The most distinctive residue of this site is a glutamate: it is acidic and sits on a helix, yet several aromatic side chains of the binder pack against it. The target is the HTH-type transcriptional repressor AllR from Enterobacterales, and the binder is a nanobody. The structures, and every gain, loss or absence of change described below, are computational estimates, not measurements.

Target sequence: MSEKINRSVARALDMLELVAASKNELTITEISKQLGIPKSTTFDILYTLLDKGYLEQANEKQKSFKLGVKLFQTGACYLEQTPFHNVAHAMLEKLAEIAGETVFLALLNNDELVYFDKVESPNSVRTSARIGSNNPLYCTGLGKAILATLPDDEVKTILARTGGLQAITPYTVTDEAKFFAILNQARQQGYAIDDREHNAEVFCLAAPVYNFRGKVYAAISVASLFNKINQQPEKIAALGQMISDTALELSQRIGYRGQQLYSDFRQ

Starting binder sequence: EVQLVESGGGQVETGGSLRLSCQASGSISGIEILAWFRQRPGKEREFVATIFRIGSATTYGSSVKGRFTISRDNAKSTVYLQMNSLKPEDTAVYYCYALLKDVPSWGQGTQVTVSS

Folding the sequences together gives this model.
């Protein structure tokens, strides 16, 4: 593999990635220094990228660079060839096979979950969730995974606008302090738990999916019958981390550049 | 019924490495979940790492990701935990765990002590 690497191409790609990661336009000198590439070589590669439209000159006075429109045009073609739902479905199928449980994908729409995709496991599931149905955020694993991505003040606003923490089952969390403690646990461990709060027979683990802007876009979940999973509490920890890893990978496949979920709340 | 016996625990300096082994009494190829948990002094038992039967998919607790590696050798009926870049916070009793046909099994634990 390494004997087939063209150094100039690798350096050009590294330069594009460096410019993409920077909050500010970078100069030739800054790029040369940060990548450890001689300034004359840096100049030659950068101006090739400029000529091809992959970079644009941001400041004529300082000779600084920003990403060029060619990257967007090329990326748009990729998105047409690899629709999100196909990537997501393939990952849900893999997760369902590994976990032996039913998995869901949901999107956030107007403070409600919209169930978008499902992969059923023969071992586990009589869930009431249907594709296209809506469910409350506060009492579902999917919804809590999404709410945990938001600042607490924004979550309080959503709760006020949607009627608060109403009991759905005897297990629904209706105490606000406990609810925010549960969101904080999700932020620290990377996944949310719905312990029979929406359906008294169902236990869910869920994690958020971020888009390329670092905003929550969706959530995925693993749903198990409580009576089954209750006899296997260590499986909960293993699956919780698995769904968190899967959600991060899916996020990264659609352009999320972070290295962890809930990064605004973790150190 | 699966019997699990851990070994490889001991004392190591900060930054050091240890490899834990867990020997199973029978074939591990059918075991749904093979995992390591640990219990630090005065703390609840916590998840460390798991390897699933299907795809040999692995996942790790956030505090050990990038430093620890779980693996298995089906021929030897053994699961391993390679622990690198050890910190004092990793001091704990480490337990091997197996889930077979919805029946959990635990090892007796092995002590790992990481000195400053």
């Amino acid at each position: 593999m390494s004997e087939k690497i063209n150094r100039s191409v690798a350096r050009a790609l590294d330069m594009l990635e460096l410019v993409a990661a920077s909050k500010n336009e970078l100069t030739i000198t800054e790029i040369s220094k940060q990548l450890g590439i001689p300034k004359s070589t840096t100049f030659d590669i950068l101006y090739t990228l400029l000529d091809k439209g992959y970079l644009e000159q941001a400041n004529e006075k300082q000779k600084s660079f920003k990403l060029g429109v060619k990257l967007f045009q090329t990326g748009a073609c990729y998105l047409e060839q690899t629709p999100f739902h196909n990537v997501a479905h393939a990952m849900l199928e893999k997760l369902a096979e590994i976990a032996g449980e039913t998995v869901f994908l949901a999107l956030l729409n107007n403070d409600e979950l919209v169930y978008f995709d499902k992969v059923e496991s023969p071992n586990s599931v009589r869930t009431s969730a249907r594709i296209g149905s809506n469910n409350p955020l506060y009492c579902t694993g999917l919804g809590k995974a999404i709410l945990a991505t938001l600042p607490d003040d924004e979550v309080k606003t959503i709760l006020a606008r949607t009627g608060g923490l109403q009991a759905i089952t005897p297990y629904t969390v209706t105490d606000e302090a406990k609810f925010f403690a549960i969101l904080n646990q999700a932020r620290q461990q990377g996944y949310a738990i719905d312990d029979r709060e929406h359906n008294a027979e169902v236990f869910c683990l869920a994690a958020p999916v971020y888009n390329f802007r670092g905003k929550v876009y969706a959530a995925i979940s693993v749903a198990s019958l409580f009576n089954k999973i209750n006899q296997q509490p260590e499986k909960i920890a293993a699956l919780g981390q698995m769904i968190s890893d899967t959600a991060l990978e899916l996020s990264q496949r659609i352009g999320y550049r972070g290295q962890q979920l809930y990064s605004d709340f973790r150190q | 019924e699966v019997q699990l016996v851990e070994s490889g625990g001991g004392q190591v300096e900060t930054g050091g490495s240890l490899r834990l082994s867990c020997q199973a009494s029978g074939s591990i190829s059918g075991i749904e979940i093979l995992a390591w948990f640990r219990q630090r002094p005065g703390k609840e038992r916590e998840f460390v790492a798991t390897i699933f039967r299907i795809g040999s998919a692995t996942t790790y607790g956030s505090s050990v990701k990038g430093r620890f590696t779980i693996s298995r050798d089906n021929a030897k009926s053994t699961v391993y935990l390679q622990m690198n870049s050890l910190k004092p916070e990793d001091t704990a009793v480490y337990y091997c765990y197996a889930l077979l046909k919805d029946v959990p099994s635990w090892g007796q634990g092995t002590q790992v002590t990481v000195s400053s």

Residues are numbered sequentially along each chain, not by an antibody scheme. The glutamate is target Glu234, and binder Phe37, Tyr97 and Trp106 pack on it. Next to this patch, binder Ile33 and Leu99 pack on target Lys235, while Leu99 and Asp102 reach target Gln232, Asp102 with a hydrogen bond. Phe47 and Thr50 lie against target Ala238. In CDR2, Phe52 sits in a greasy patch made by target Ile98, Ala238, Leu239 and Met242; Ile54 and Ala57 extend the contact with Ile98. At the far edge, Thr59 hydrogen-bonds to target Asp245 and to the backbone of target Gln241, and Lys65 forms a salt bridge with Asp245.

## Mutant 1: Tyr97→Arg/Leu99→Ile

Both substitutions are in CDR3. In the starting design, which is the first running best, Tyr97 packs on target Glu234 and Leu99 packs on target Gln232 and Lys235. Given Tyr97→Arg/Leu99→Ile, the mutant is expected to fall short of the running best in binding the target, so the starting design is kept. The model does not place either new side chain reliably, so their contacts cannot be described. Arginine could in principle attract the glutamate, but it lacks tyrosine's aromatic ring, which may matter more here. The two changes come together, and their shares cannot be separated.

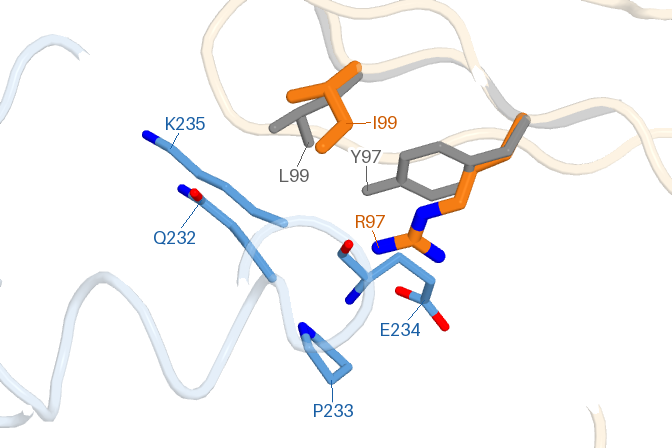
Close-up of binder Tyr97→Arg/Leu99→Ile laid onto the earlier design's pose, with the old side chains in gray, the new ones in orange and target residues Gln232, Pro233, Glu234 and Lys235 in blue. Here and below, any dashes link polar atoms that lie close in one sampled model; the text counts only contacts that most of the models share.

## Mutant 2: Gly55→Leu

Gly55 lies in CDR2 and, having no side chain, makes no steady contact with the target. For the Gly55→Leu mutant, the predicted strength of binding persists at about the level of the running best, and the substitution is not carried forward. Leu55 does gain modelled contacts, packing on target Lys94 and Ile98. Leucine suits the greasy Ile98, but in this background the added contact brings no clear predicted benefit, and the contacts do not show why.

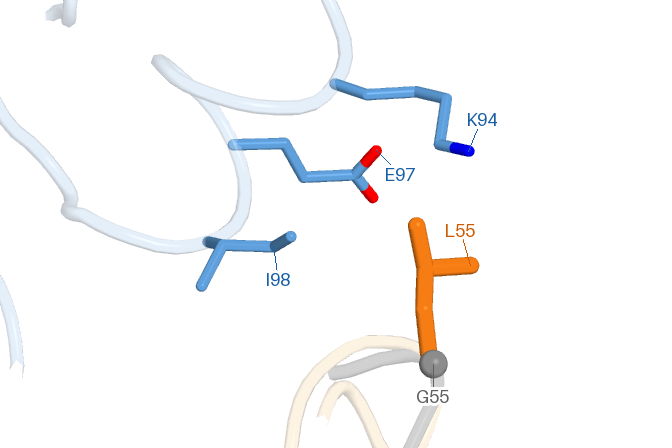
Close-up of binder Gly55→Leu near target residues Lys94, Glu97 and Ile98.

## Mutant 3: Tyr97→Lys/Asp102→Ser

This mutant also starts from the original design. Tyr97 packs on target Glu234, and Asp102, further along CDR3, hydrogen-bonds to target Gln232 and packs on it. For Tyr97→Lys/Asp102→Ser, the model expects binding to fall by a large margin, and the running best stays as it is. Neither new side chain has a dependable modelled position. Lysine brings a charge opposite to that of Glu234 but no ring, and serine is smaller than aspartate and uncharged; either change could contribute to the loss.

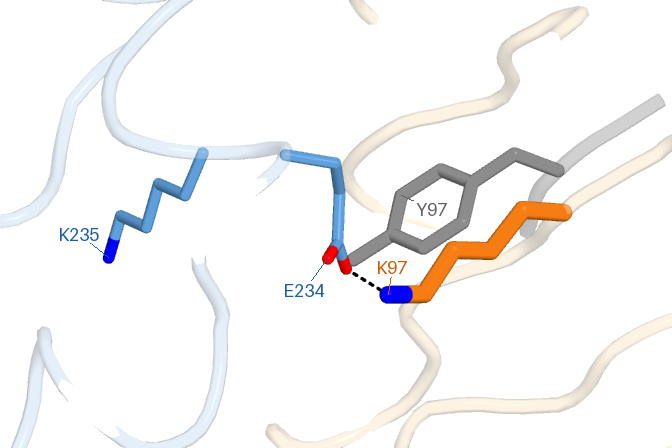
Close-up of binder Tyr97→Lys near target residues Glu234 and Lys235.

## Mutant 4: Ile54→Arg/Ser56→Asn

Both positions are in CDR2. Ile54 packs on target Glu97 and Ile98, whereas Ser56 has no steady contact with the target. The Ile54→Arg/Ser56→Asn pair is predicted to help binding, and the mutant becomes the running best. Arg54 keeps the contacts with Glu97 and Ile98, and Asn56 still makes none that is steady. A likely reason is that arginine's positive charge suits the acidic Glu97 better than isoleucine does, although a share from Asn56 cannot be excluded.

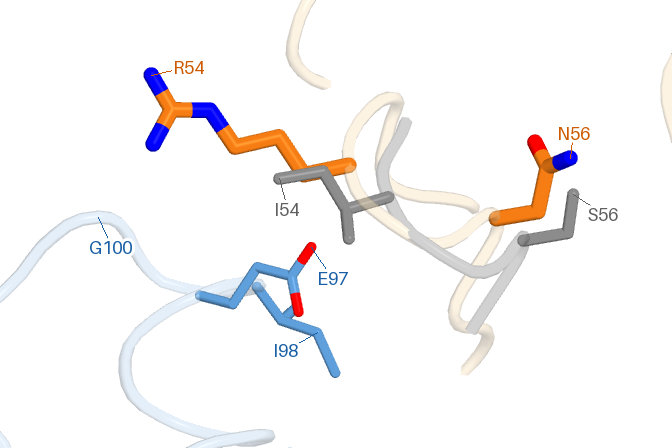
Close-up of binder Ile54→Arg/Ser56→Asn near target residues Glu97, Ile98 and Gly100.

## Mutant 5: Ile33→Phe/Tyr97→Arg

The running best now carries Arg54 and Asn56. In it, Ile33 of CDR1 packs on target Lys235, and Tyr97 of CDR3 packs on target Glu234. Given Ile33→Phe/Tyr97→Arg, the mutant is expected to fall far short of the running best in binding the target, and it is set aside. The model gives no trustworthy placement for either residue. Phenylalanine is bulkier than isoleucine and may fit poorly at position 33, while Arg97 again replaces an aromatic ring with a charged chain. The pair does not show which change costs more.

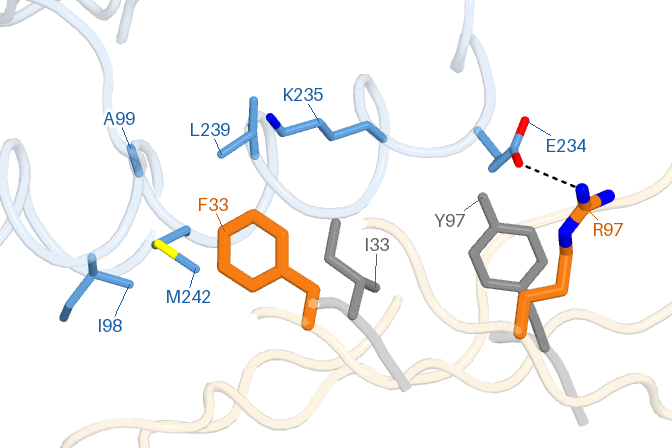
Close-up of binder Ile33→Phe/Tyr97→Arg near target residues Ile98, Ala99, Glu234, Lys235, Leu239 and Met242.

## Mutant 6: Tyr97→Ile

Here Tyr97, which packs on target Glu234, is replaced on its own. For the Tyr97→Ile mutant, the predicted strength of binding shrinks greatly, and the running best is unchanged. The position of Ile97 is too uncertain for its contacts to be read. With no second substitution to share the loss, it is attributed to this position: isoleucine is greasy but has neither the aromatic ring nor the polar hydroxyl of tyrosine.

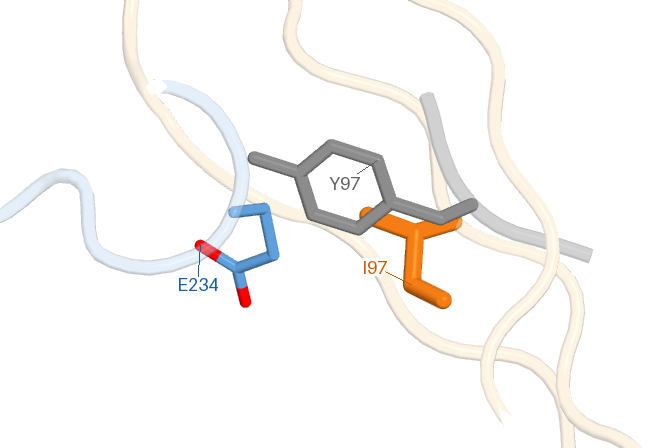
Close-up of binder Tyr97→Ile near target residue Glu234.

## Mutant 7: Gly30→Asn/Lys101→Asn

Gly30 is in CDR1 and Lys101 in CDR3, and neither has a steady contact with the target. For Gly30→Asn/Lys101→Asn, the model expects binding to rise, and both substitutions are carried forward in the new running best. The two asparagines make no steady contacts either, so the interface does not explain the gain. Nor can it be assigned to one of them.

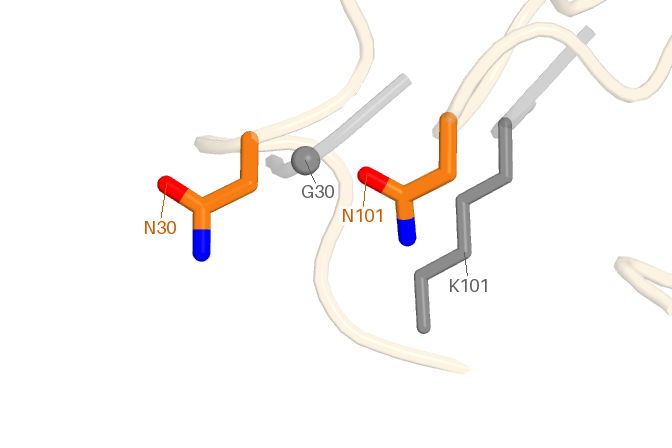
Close-up of binder Gly30→Asn/Lys101→Asn, where no target residue is close enough to be drawn.

## Mutant 8: Asp102→Phe

In the running best, Asp102 of CDR3 hydrogen-bonds to target Gln232. The Asp102→Phe substitution is predicted to hurt binding badly, and aspartate is retained. No reliable position emerges for Phe102. Its side chain is large and greasy and cannot hydrogen-bond, which probably makes it a poor partner for the polar Gln232.

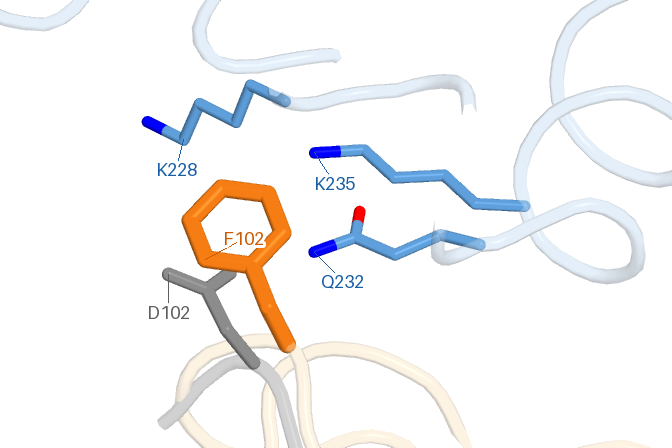
Close-up of binder Asp102→Phe laid onto the earlier design's pose, near target residues Lys228, Gln232 and Lys235.

## Mutant 9: Tyr97→Asn

Tyr97, still packed on target Glu234, is again replaced alone. Given Tyr97→Asn, the mutant is expected to fall short of the running best in binding the target, and tyrosine stays. Asn97 still packs on Glu234, and the unchanged binder residue Phe37 gains a contact with target Ala237. Contact with the glutamate is therefore not enough by itself; asparagine is polar but small, and probably covers less of the surface than an aromatic ring.

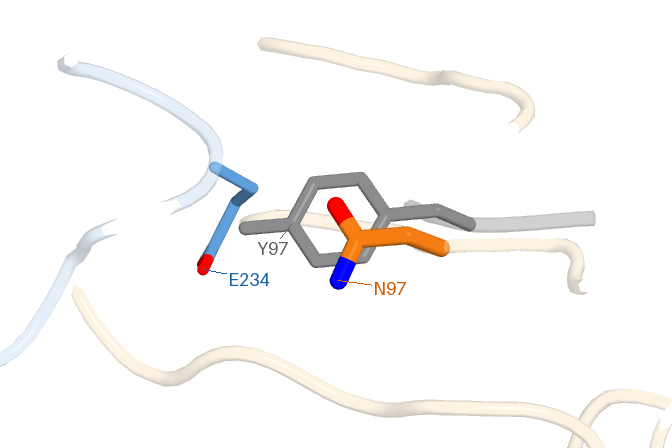
Close-up of binder Tyr97→Asn near target residue Glu234.

## Mutant 10: Phe52→Met

Phe52 is the CDR2 residue that packs on target Ile98, Ala238, Leu239 and Met242. For the Phe52→Met mutant, the predicted strength of binding shrinks by a large margin, and phenylalanine is kept. The model is unsure where Met52 lies. Methionine is also greasy, so the loss suggests that this patch needs the flat, rigid ring and not just any hydrophobic side chain.

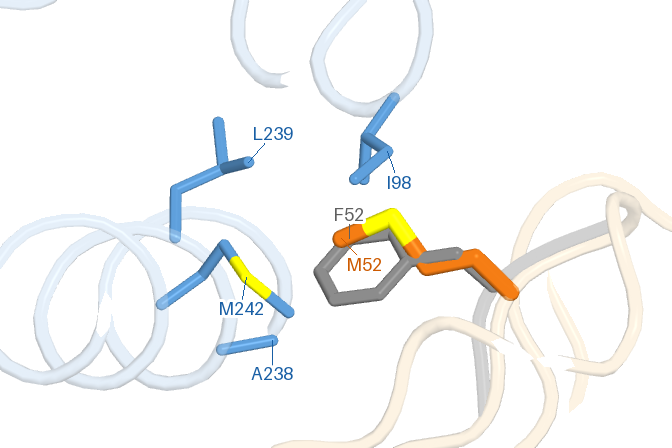
Close-up of binder Phe52→Met laid onto the earlier design's pose, near target residues Ile98, Ala238, Leu239 and Met242.

## Mutant 11: Arg54→Val/Tyr97→Met

In the running best, Arg54 packs on target Glu97 and Ile98, and Tyr97 packs on target Glu234. For Arg54→Val/Tyr97→Met, the model expects binding to fall steeply, and neither substitution is adopted. Yet Val54 still packs on Glu97 and Ile98, and Met97 on Glu234. The same neighbors are touched with different chemistry: the positive charge beside Glu97 and the ring over Glu234 are both gone. Either loss, or both, may be responsible.

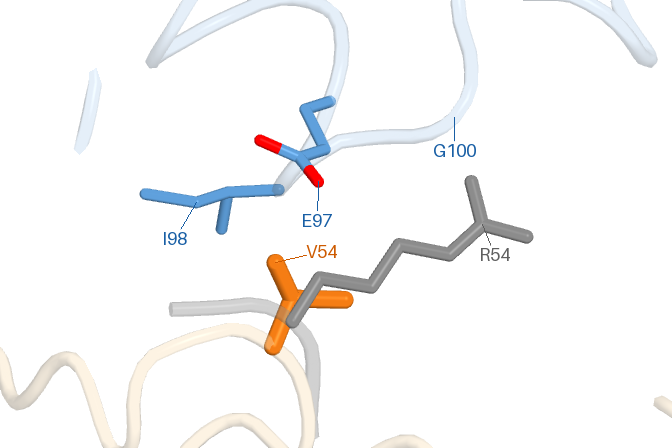
Close-up of binder Arg54→Val near target residues Glu97, Ile98 and Gly100.

## Mutant 12: Gly55→Leu

The substitution tried in mutant 2 returns, now in a background with Asn30, Arg54, Asn56 and Asn101. Gly55 still has no steady contact with the target. This time Gly55→Leu is predicted to help binding greatly, and it enters the running best. Leu55 packs on target Lys94, Glu97 and Ile98, the contact with Glu97 being absent from the earlier attempt. Leucine offers a greasy surface to Ile98, but why the benefit appears only in this background is not clear from the contacts.

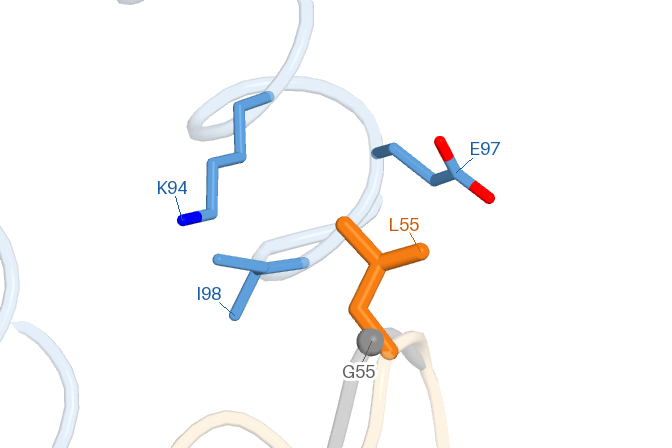
Close-up of binder Gly55→Leu in the later background, near target residues Lys94, Glu97 and Ile98.

## Mutant 13: Phe52→Trp/Thr59→Ser

Phe52 packs on target Ile98, Ala238, Leu239 and Met242. Thr59, also in CDR2, packs on target Gln241 and Met242 and hydrogen-bonds to target Asp245. Given Phe52→Trp/Thr59→Ser, the mutant is expected to fall far short of the running best in binding the target, so Phe52 and Thr59 remain. Trp52 keeps all the old contacts and adds target Lys235. Ser59 still packs on Gln241 and Met242 but loses the hydrogen bond to Asp245. Elsewhere, the backbone of binder Tyr60 gains a hydrogen bond to Gln241, while Arg54 no longer packs on Glu97. Tryptophan's extra bulk may disturb its surroundings, but the lost hydrogen bond could matter as much.

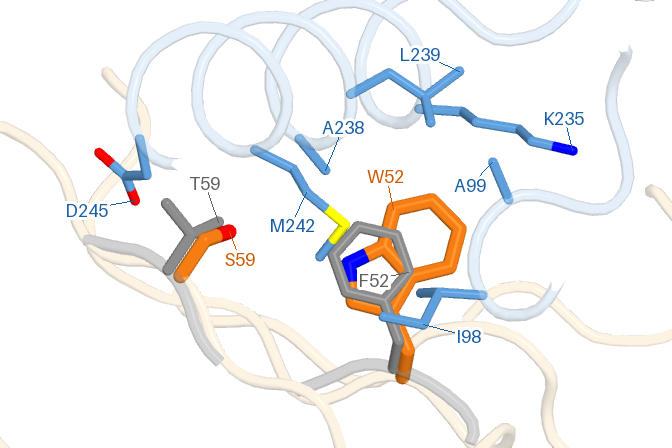
Close-up of binder Phe52→Trp/Thr59→Ser near target residues Ile98, Ala99, Lys235, Ala238, Leu239, Met242 and Asp245.

## Mutant 14: Arg54→Leu/Thr58→Ser

In the running best, Arg54 packs on target Glu97, and Thr58 only grazes target Met242 and Asp245. For the Arg54→Leu/Thr58→Ser mutant, the predicted strength of binding shrinks greatly, and the running best stands. Neither new side chain is placed with confidence. Leucine cannot offer Glu97 a positive charge, which is a plausible cause, though the change at position 58 is not tested separately.

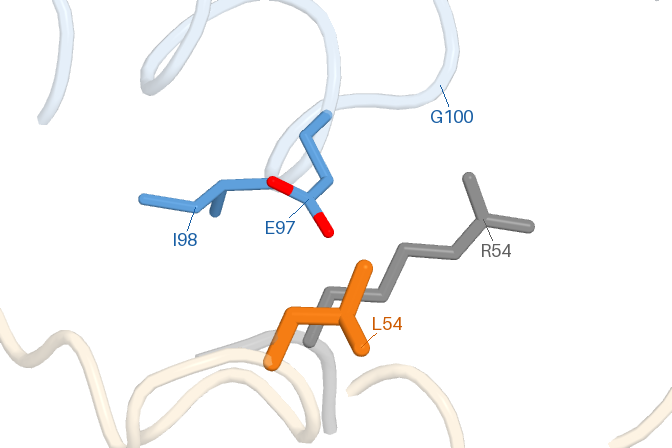
Close-up of binder Arg54→Leu near target residues Glu97, Ile98 and Gly100.

## The best design

The overall best is mutant 12, which combines Gly30→Asn, Ile54→Arg, Gly55→Leu, Ser56→Asn and Lys101→Asn. It is predicted to bind far better than the starting design, and its interface is modelled with confidence. That interface also includes a salt bridge between the unchanged binder residue Glu32 and target Lys235.

Final binder sequence: EVQLVESGGGQVETGGSLRLSCQASGSISNIEILAWFRQRPGKEREFVATIFRRLNATTYGSSVKGRFTISRDNAKSTVYLQMNSLKPEDTAVYYCYALLNDVPSWGQGTQVTVSS

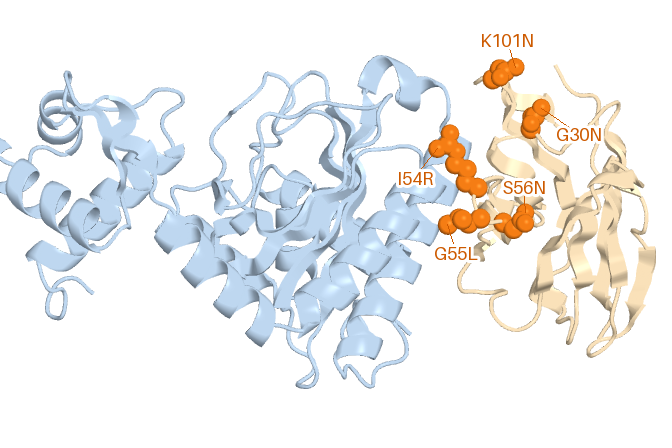
The whole final complex, with the target in pale blue, the binder in pale orange and the side chains that differ from the start as orange spheres.

## What this target wants from a binder

The predictions favor an aromatic ring at binder position 97, over target Glu234. Tyrosine outranks every replacement tried; isoleucine and asparagine fail alone, and arginine, lysine and methionine fail alongside other changes. Position 52 favors phenylalanine in the greasy patch of Ile98, Ala238, Leu239 and Met242: methionine is predicted to be much worse, and tryptophan also loses, though together with Thr59→Ser. Position 102 favors a side chain that can hydrogen-bond to Gln232, and a large greasy one is best avoided.

Next to the acidic Glu97, position 54 appears to want a positive charge, since arginine is favored over isoleucine, valine and leucine, although a second change is present each time. Leucine at position 55 is favored beside Lys94 and Ile98, but only in the later background. Thr59 and Ile33 are best kept, with less certainty, because their replacements are tested only in pairs. The asparagines at positions 30 and 101 are favored as a pair, for reasons the contacts do not reveal.